# Substitutions in a minibinder against a winged helix-turn-helix transcriptional regulator from Alphaproteobacteria

Target sequence: MNSEAGSVSIDGVLRALADPTRRQLYERLVRSEASIARLTEQVPISQPAVSQHIAALRAAGLLRERRQGRSTFYRADPKDLSPLIDWIARQDAFWRDALVRLDTLLSEEDQ

Starting binder sequence: HRRRRRSEEEEEEEQEMLRAILEMKEDILKKFKQALEILSGFGEFEPEAAFLKKLIKEKESFIERIKRKL

Backbone model:
Amino acid sequence: MNSEAGSVSIDGVLRALADPTRRQLYERLVRSEASIARLTEQVPISQPAVSQHIAALRAAGLLRERRQGRSTFYRADPKDLSPLIDWIARQDAFWRDALVRLDTLLSEEDQ
Amino acid sequence: HRRRRRSEEEEEEEQEMLRAILEMKEDILKKFKQALEILSGFGEFEPEAAFLKKLIKEKESFIERIKRKL
């Protein structure tokens, strides 16, 4: 897990996307950029609540911003989730080897 | 048949190792389940979500095996 660079951390992604409403907002921003005002039109929560969810996604490094006049537009890139997929693959490969060794030890002790 | 006897220290060390492995596996399983909820929201990750479901089932089975040894 990379905890230092501007890249996304696994724990940060999991925390930021644990909330189903925040996940829904993230999914919309993957499909199309939007301002907070525009997002608020699309969901059944208040604009302050949307703003808080966007702040959490920003803090996790999951959003890109573009300013146009007085408006800020947010977008999300699903490639930011690749570290999560890579982490899953590494956990499986690493632990599969450890599981084989442990399974052997446990079987020998049962004899 | 004669089995090899282990010292009480060796048995305690094995039990501590199994408990540590169990804790790590349960933590990883929790994160896998969280990841599954995230990935299931995106059609482009459907193969990865299906794979993760299989891993979750394997991890649950392994955890149950460890618990039987404790």

All structures and binding outcomes described here are computed predictions, and none has been measured.

## E to R at position 14

In the binder's first helix, E14 lies near the like-charged E109 of the target. With E to R at this position, predicted binding holds. R14 rests against E109 and forms a salt bridge, but such pairs often yield little when exposed to water. The starting design remains the baseline, against which candidates are compared.

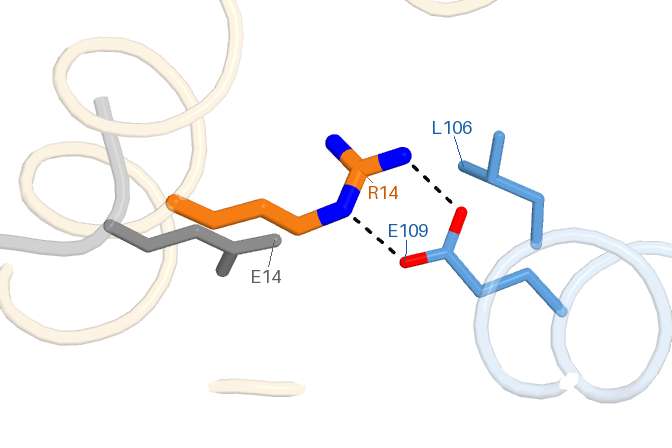
E to R at position 14, with the old side chain in gray, the new one in orange and target residues L106 and E109 in blue. In every panel, a dashed line is a polar contact in that particular model; the text follows the consensus of the predictions, so the two can differ.

## H to N at position 1

H1, in the binder's N-terminal loop, has no stable contact with the target. Replacing it with N gives no change in predicted binding. N1 is equally detached, which probably explains the result, and the baseline stands.

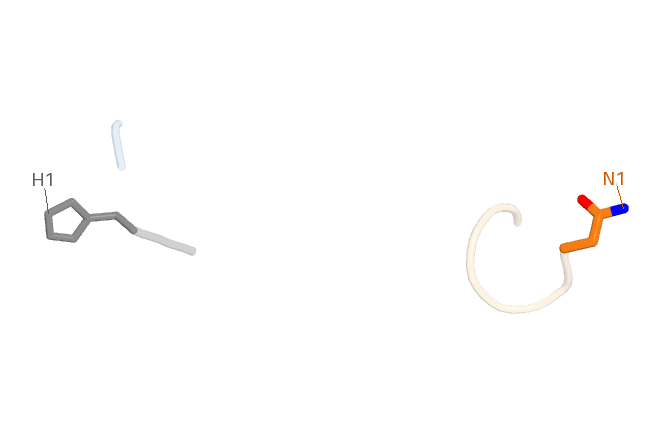
H to N at position 1, with the old binder laid onto the new pose and no target residue near enough to draw.

## I to L at position 66

I66, in the binder's second helix, only grazes target L102. Should it become L, recognition of the target is expected to continue unaltered. L66 brushes both L102 and L106, apparently too lightly to matter, and is not retained.

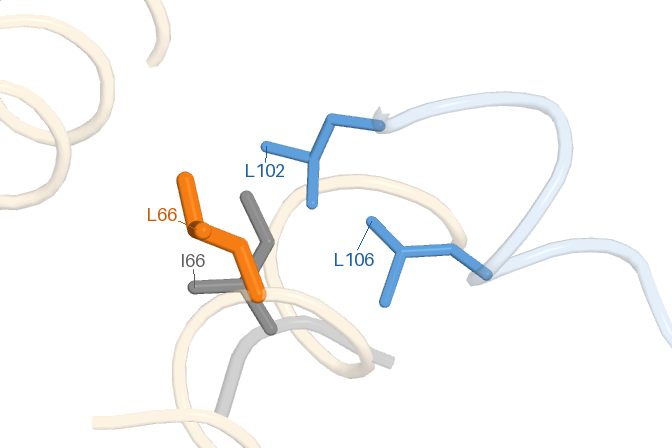
I to L at position 66, with target L102 and L106.

## G to P at position 41

G41 ends the binder's first helix and makes marginal contact with target E27. When G becomes P, modelled binding stays about the same. P41 sits against E27, and binder I38 and L39 both reach target L81. The added contacts bring no evident benefit, and the baseline keeps G.

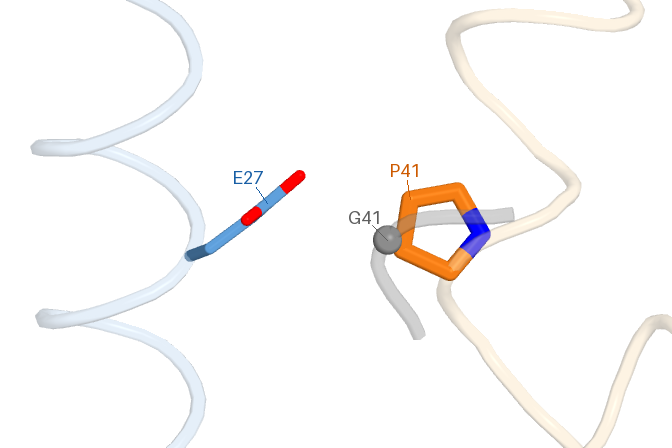
G to P at position 41, with target E27.

## L to Q at position 39

L39, in the binder's first helix, lies against target I85. Changing L to Q gives a far worse predicted binder. No reliable bound structure emerges, so the new contacts are unknown. A polar amide probably suits this hydrophobic surface poorly, and the candidate is dropped.

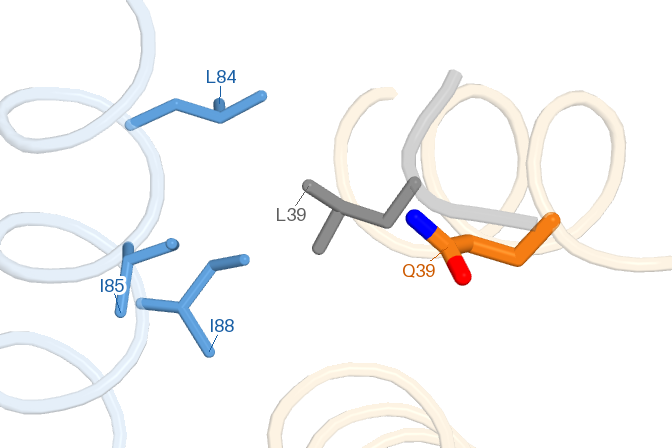
L to Q at position 39, with the variant laid onto the baseline pose beside target L84, I85 and I88.

## A to P at position 35

A35 sits within the binder's first helix, against target L84. Should it become P, recognition is predicted to deteriorate sharply. The candidate cannot be placed on the target with confidence. Proline lacks the amide hydrogen needed for helical hydrogen bonding and likely distorts this part of the binding face, so A stays.

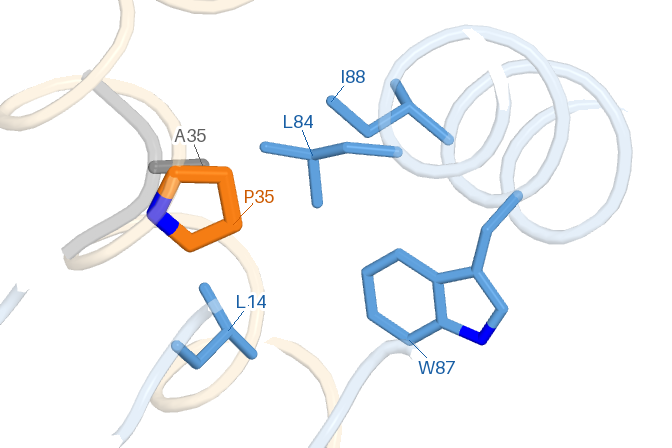
A to P at position 35, with target L14, L84, W87 and I88.

## E to K at position 58

E58, in the binder's second helix, is close to the similarly negative target D92. After substitution with K, computed binding holds. K58 lies near the positive target R96, so one repulsion may simply replace another. The baseline is unchanged.

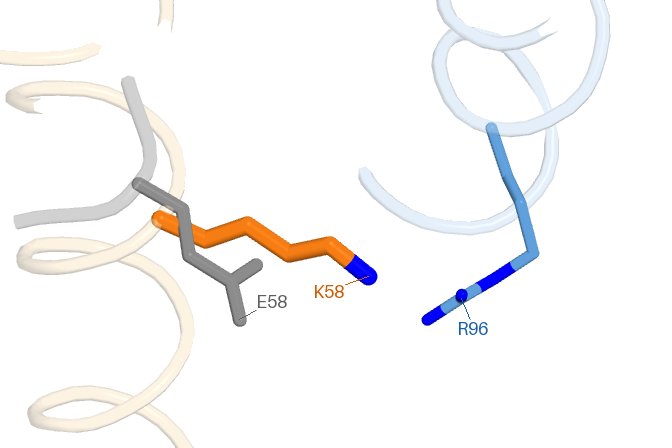
E to K at position 58, with target R96.

## I to F at position 28

I28, in the binder's first helix, presses against target W95. Exchanging I for F yields a worse binder in the prediction. F28 touches W87 and Q91 as well as W95, but its ring may be too bulky to fit comfortably among them. The substitution is discarded.

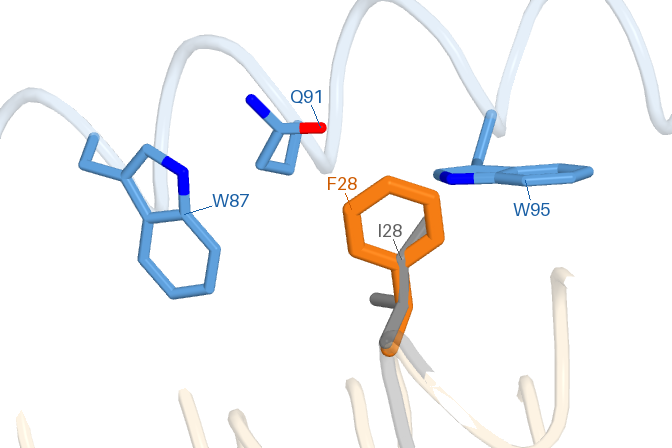
I to F at position 28, with target W87, Q91 and W95.

## E to N at position 48

E48, in the binder's second helix, rests on target I85. Should it become N, recognition is expected to improve. N48 keeps that contact, and farther along the helix binder R65 now meets target L106. Removing a charge beside a hydrophobic side chain may lower the cost of excluding water. This candidate becomes the baseline.

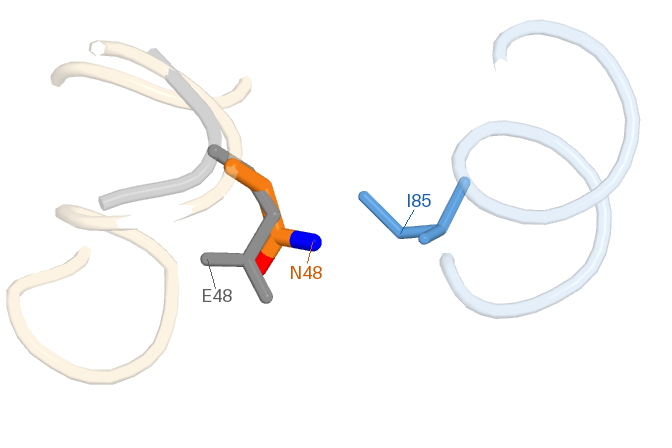
E to N at position 48, with target I85.

## F to S at position 32

From the binder's first helix, F32 contacts target W87, I88 and Q91. With S in its place, predicted binding worsens. S32 makes only a faint contact with W87, suggesting that a small polar side chain leaves the ring's space unfilled. F is kept.

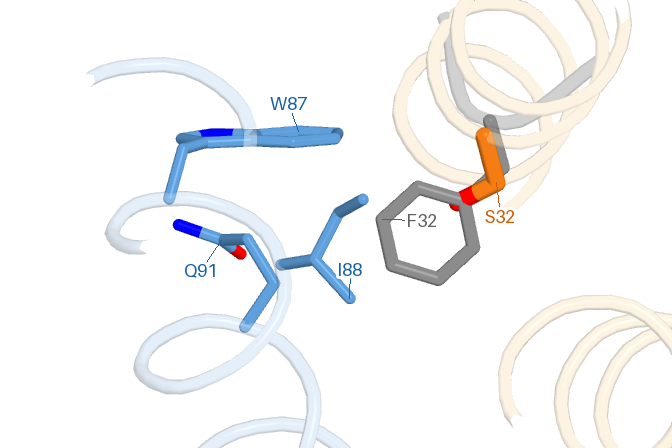
F to S at position 32, with target W87, I88 and Q91.

## L to M at position 39

In the current baseline, binder L39 contacts target L84 and I85. The change from L to M gives a worse modelled binder. M39 touches both and adds I88, but binder I38 loses target L84, F42 loses L81 and N48 loses I85. Together with the Q candidate, this suggests that the site needs leucine's branched shape as well as its hydrophobicity. L stays.

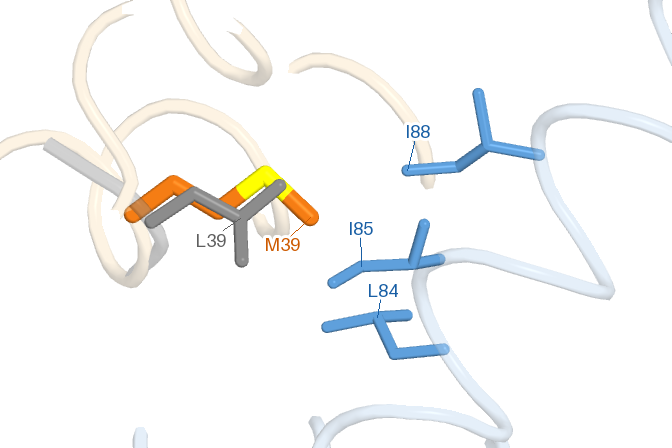
L to M at position 39, with target L84, I85 and I88.

## K to A at position 69

K69, near the binder's C terminus, lies against target L106 and E109 and hydrogen-bonds to the L106 backbone. Should it become A, recognition is predicted to remain much as before. A69 just skims L106, and binder R65 loses its contact with that residue. These peripheral interactions seem dispensable, but the baseline keeps K.

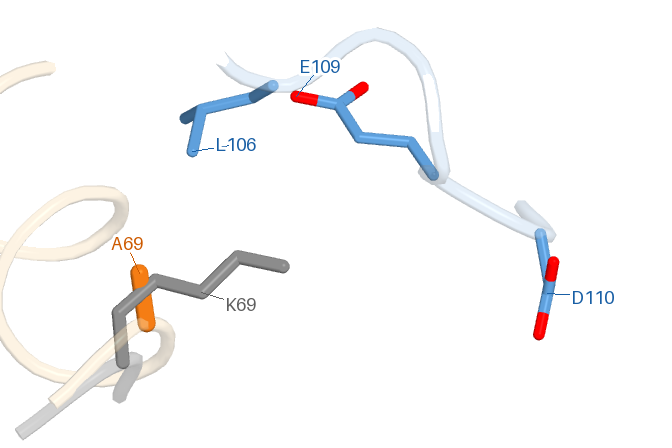
K to A at position 69, with target L106, E109 and D110.

## K to A at position 25

K25, in the binder's first helix, leans on target W95. When K is replaced by A, computed binding improves. A25 still contacts W95, and binder I21 now reaches it too. Alanine favors helices, and removing the long, charged side chain may let this helix settle against the tryptophan. The new baseline carries A25 and N48.

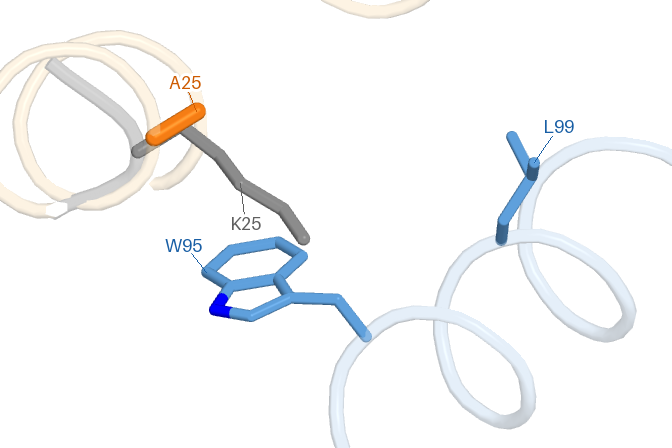
K to A at position 25, with target W95 and L99.

## H to N at position 1

In the updated baseline, the binder's terminal H1 still forms no lasting target contact. Substituting N brings no change in expected binding. N1 also stays clear of the interface, consistent with the earlier result, and is not adopted.

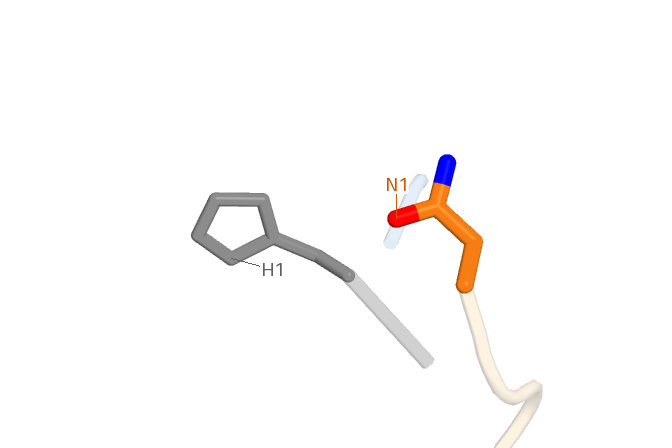
H to N at position 1, with the old binder overlaid on the new pose and no target residue within drawing range.

## I to V at position 28

Binder I28 continues to rest on target W95. Should it become V, recognition is predicted to improve. V28 contacts Q91 as well as W95. Since the larger F fares worse than I, albeit in an earlier baseline, space here is probably tight and a smaller side chain may allow a closer fit. V28 joins the baseline.

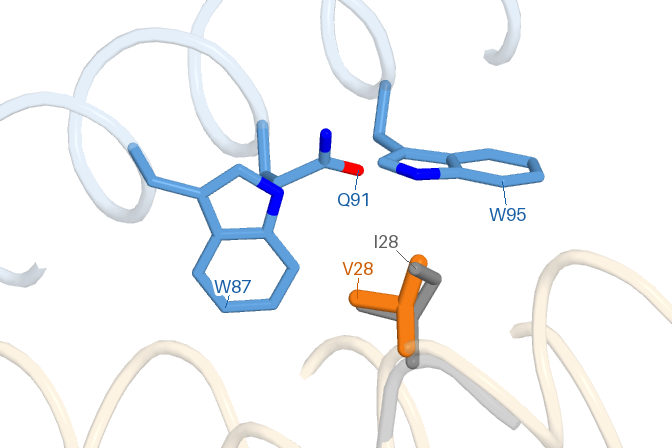
I to V at position 28, with target W87, Q91 and W95.

## F to T at position 51

F51, in the binder's second helix, lies against target D92. With T at this position, modelled binding worsens. T51 has no persistent target contact, and binder R65 loses target L106. Threonine is probably too short to cover the same surface and may support the helix less well. The baseline keeps F.

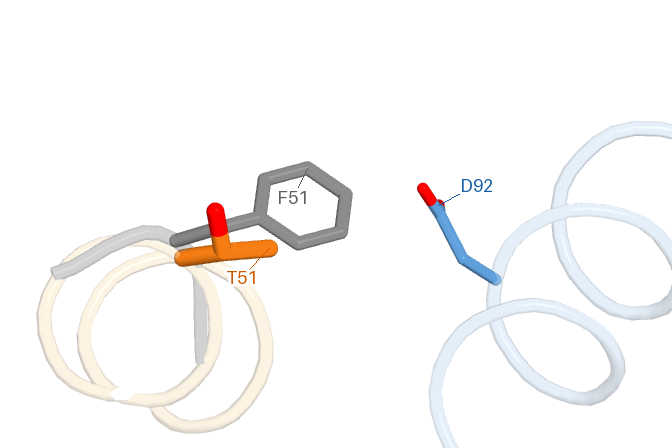
F to T at position 51, with target D92.

## I to L at position 66

Binder I66 now lightly touches target L106. Changing it to L leaves predicted binding about the same. L66 makes a similarly slight contact, while binder E58 loses a salt bridge with target R96 at no apparent cost. The baseline stands.

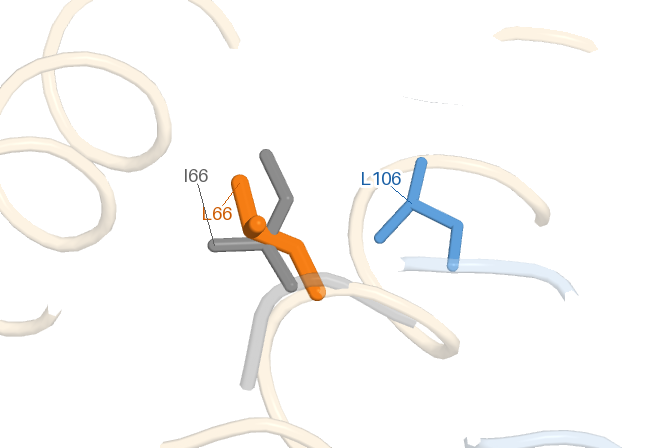
I to L at position 66, with target L106.

## Final design

The best design carries three substitutions: K to A at position 25, I to V at position 28 and E to N at position 48. It is predicted to bind far better than the starting design, with a confidently modelled interface.

Final binder sequence: HRRRRRSEEEEEEEQEMLRAILEMAEDVLKKFKQALEILSGFGEFEPNAAFLKKLIKEKESFIERIKRKL

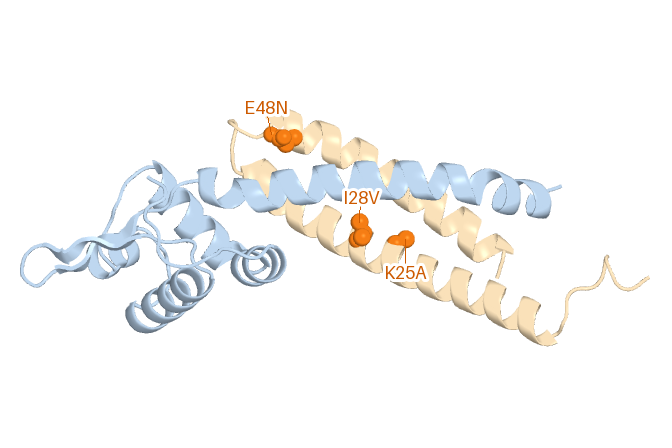
The final complex, with the target in pale blue, the binder in pale orange and the side chains that differ from the start as orange spheres.

## What the target wants from a binder

The predictions favor a close-fitting, largely hydrophobic face against the target helices that carry L84, I85, W87, I88 and W95. On the binder, this means a large ring at position 32, leucine at 39, a helix-compatible alanine at 35 and phenylalanine at 51, beside target D92. Compact side chains, A25 and V28, are preferred against target W95, and neutral N48 is preferred to glutamate beside target I85.

Other modelled contacts remain untested by substitution. Binder F42 and F45 cover the region around target L81, F62 contacts target W95, L99, L102 and L106, and binder K31, E37 and R65 form salt bridges with target D11, R23 and D103, respectively.

The predictions disfavor proline at binder position 35, Q or M at 39, added bulk at 28 and small polar residues at 32 or 51. The substitutions tried at positions 1, 14, 41, 58, 66 and 69 make little difference. Overall, computed binding here appears to depend more on the fit of the central side chains than on extra contacts or charge pairs at the edges.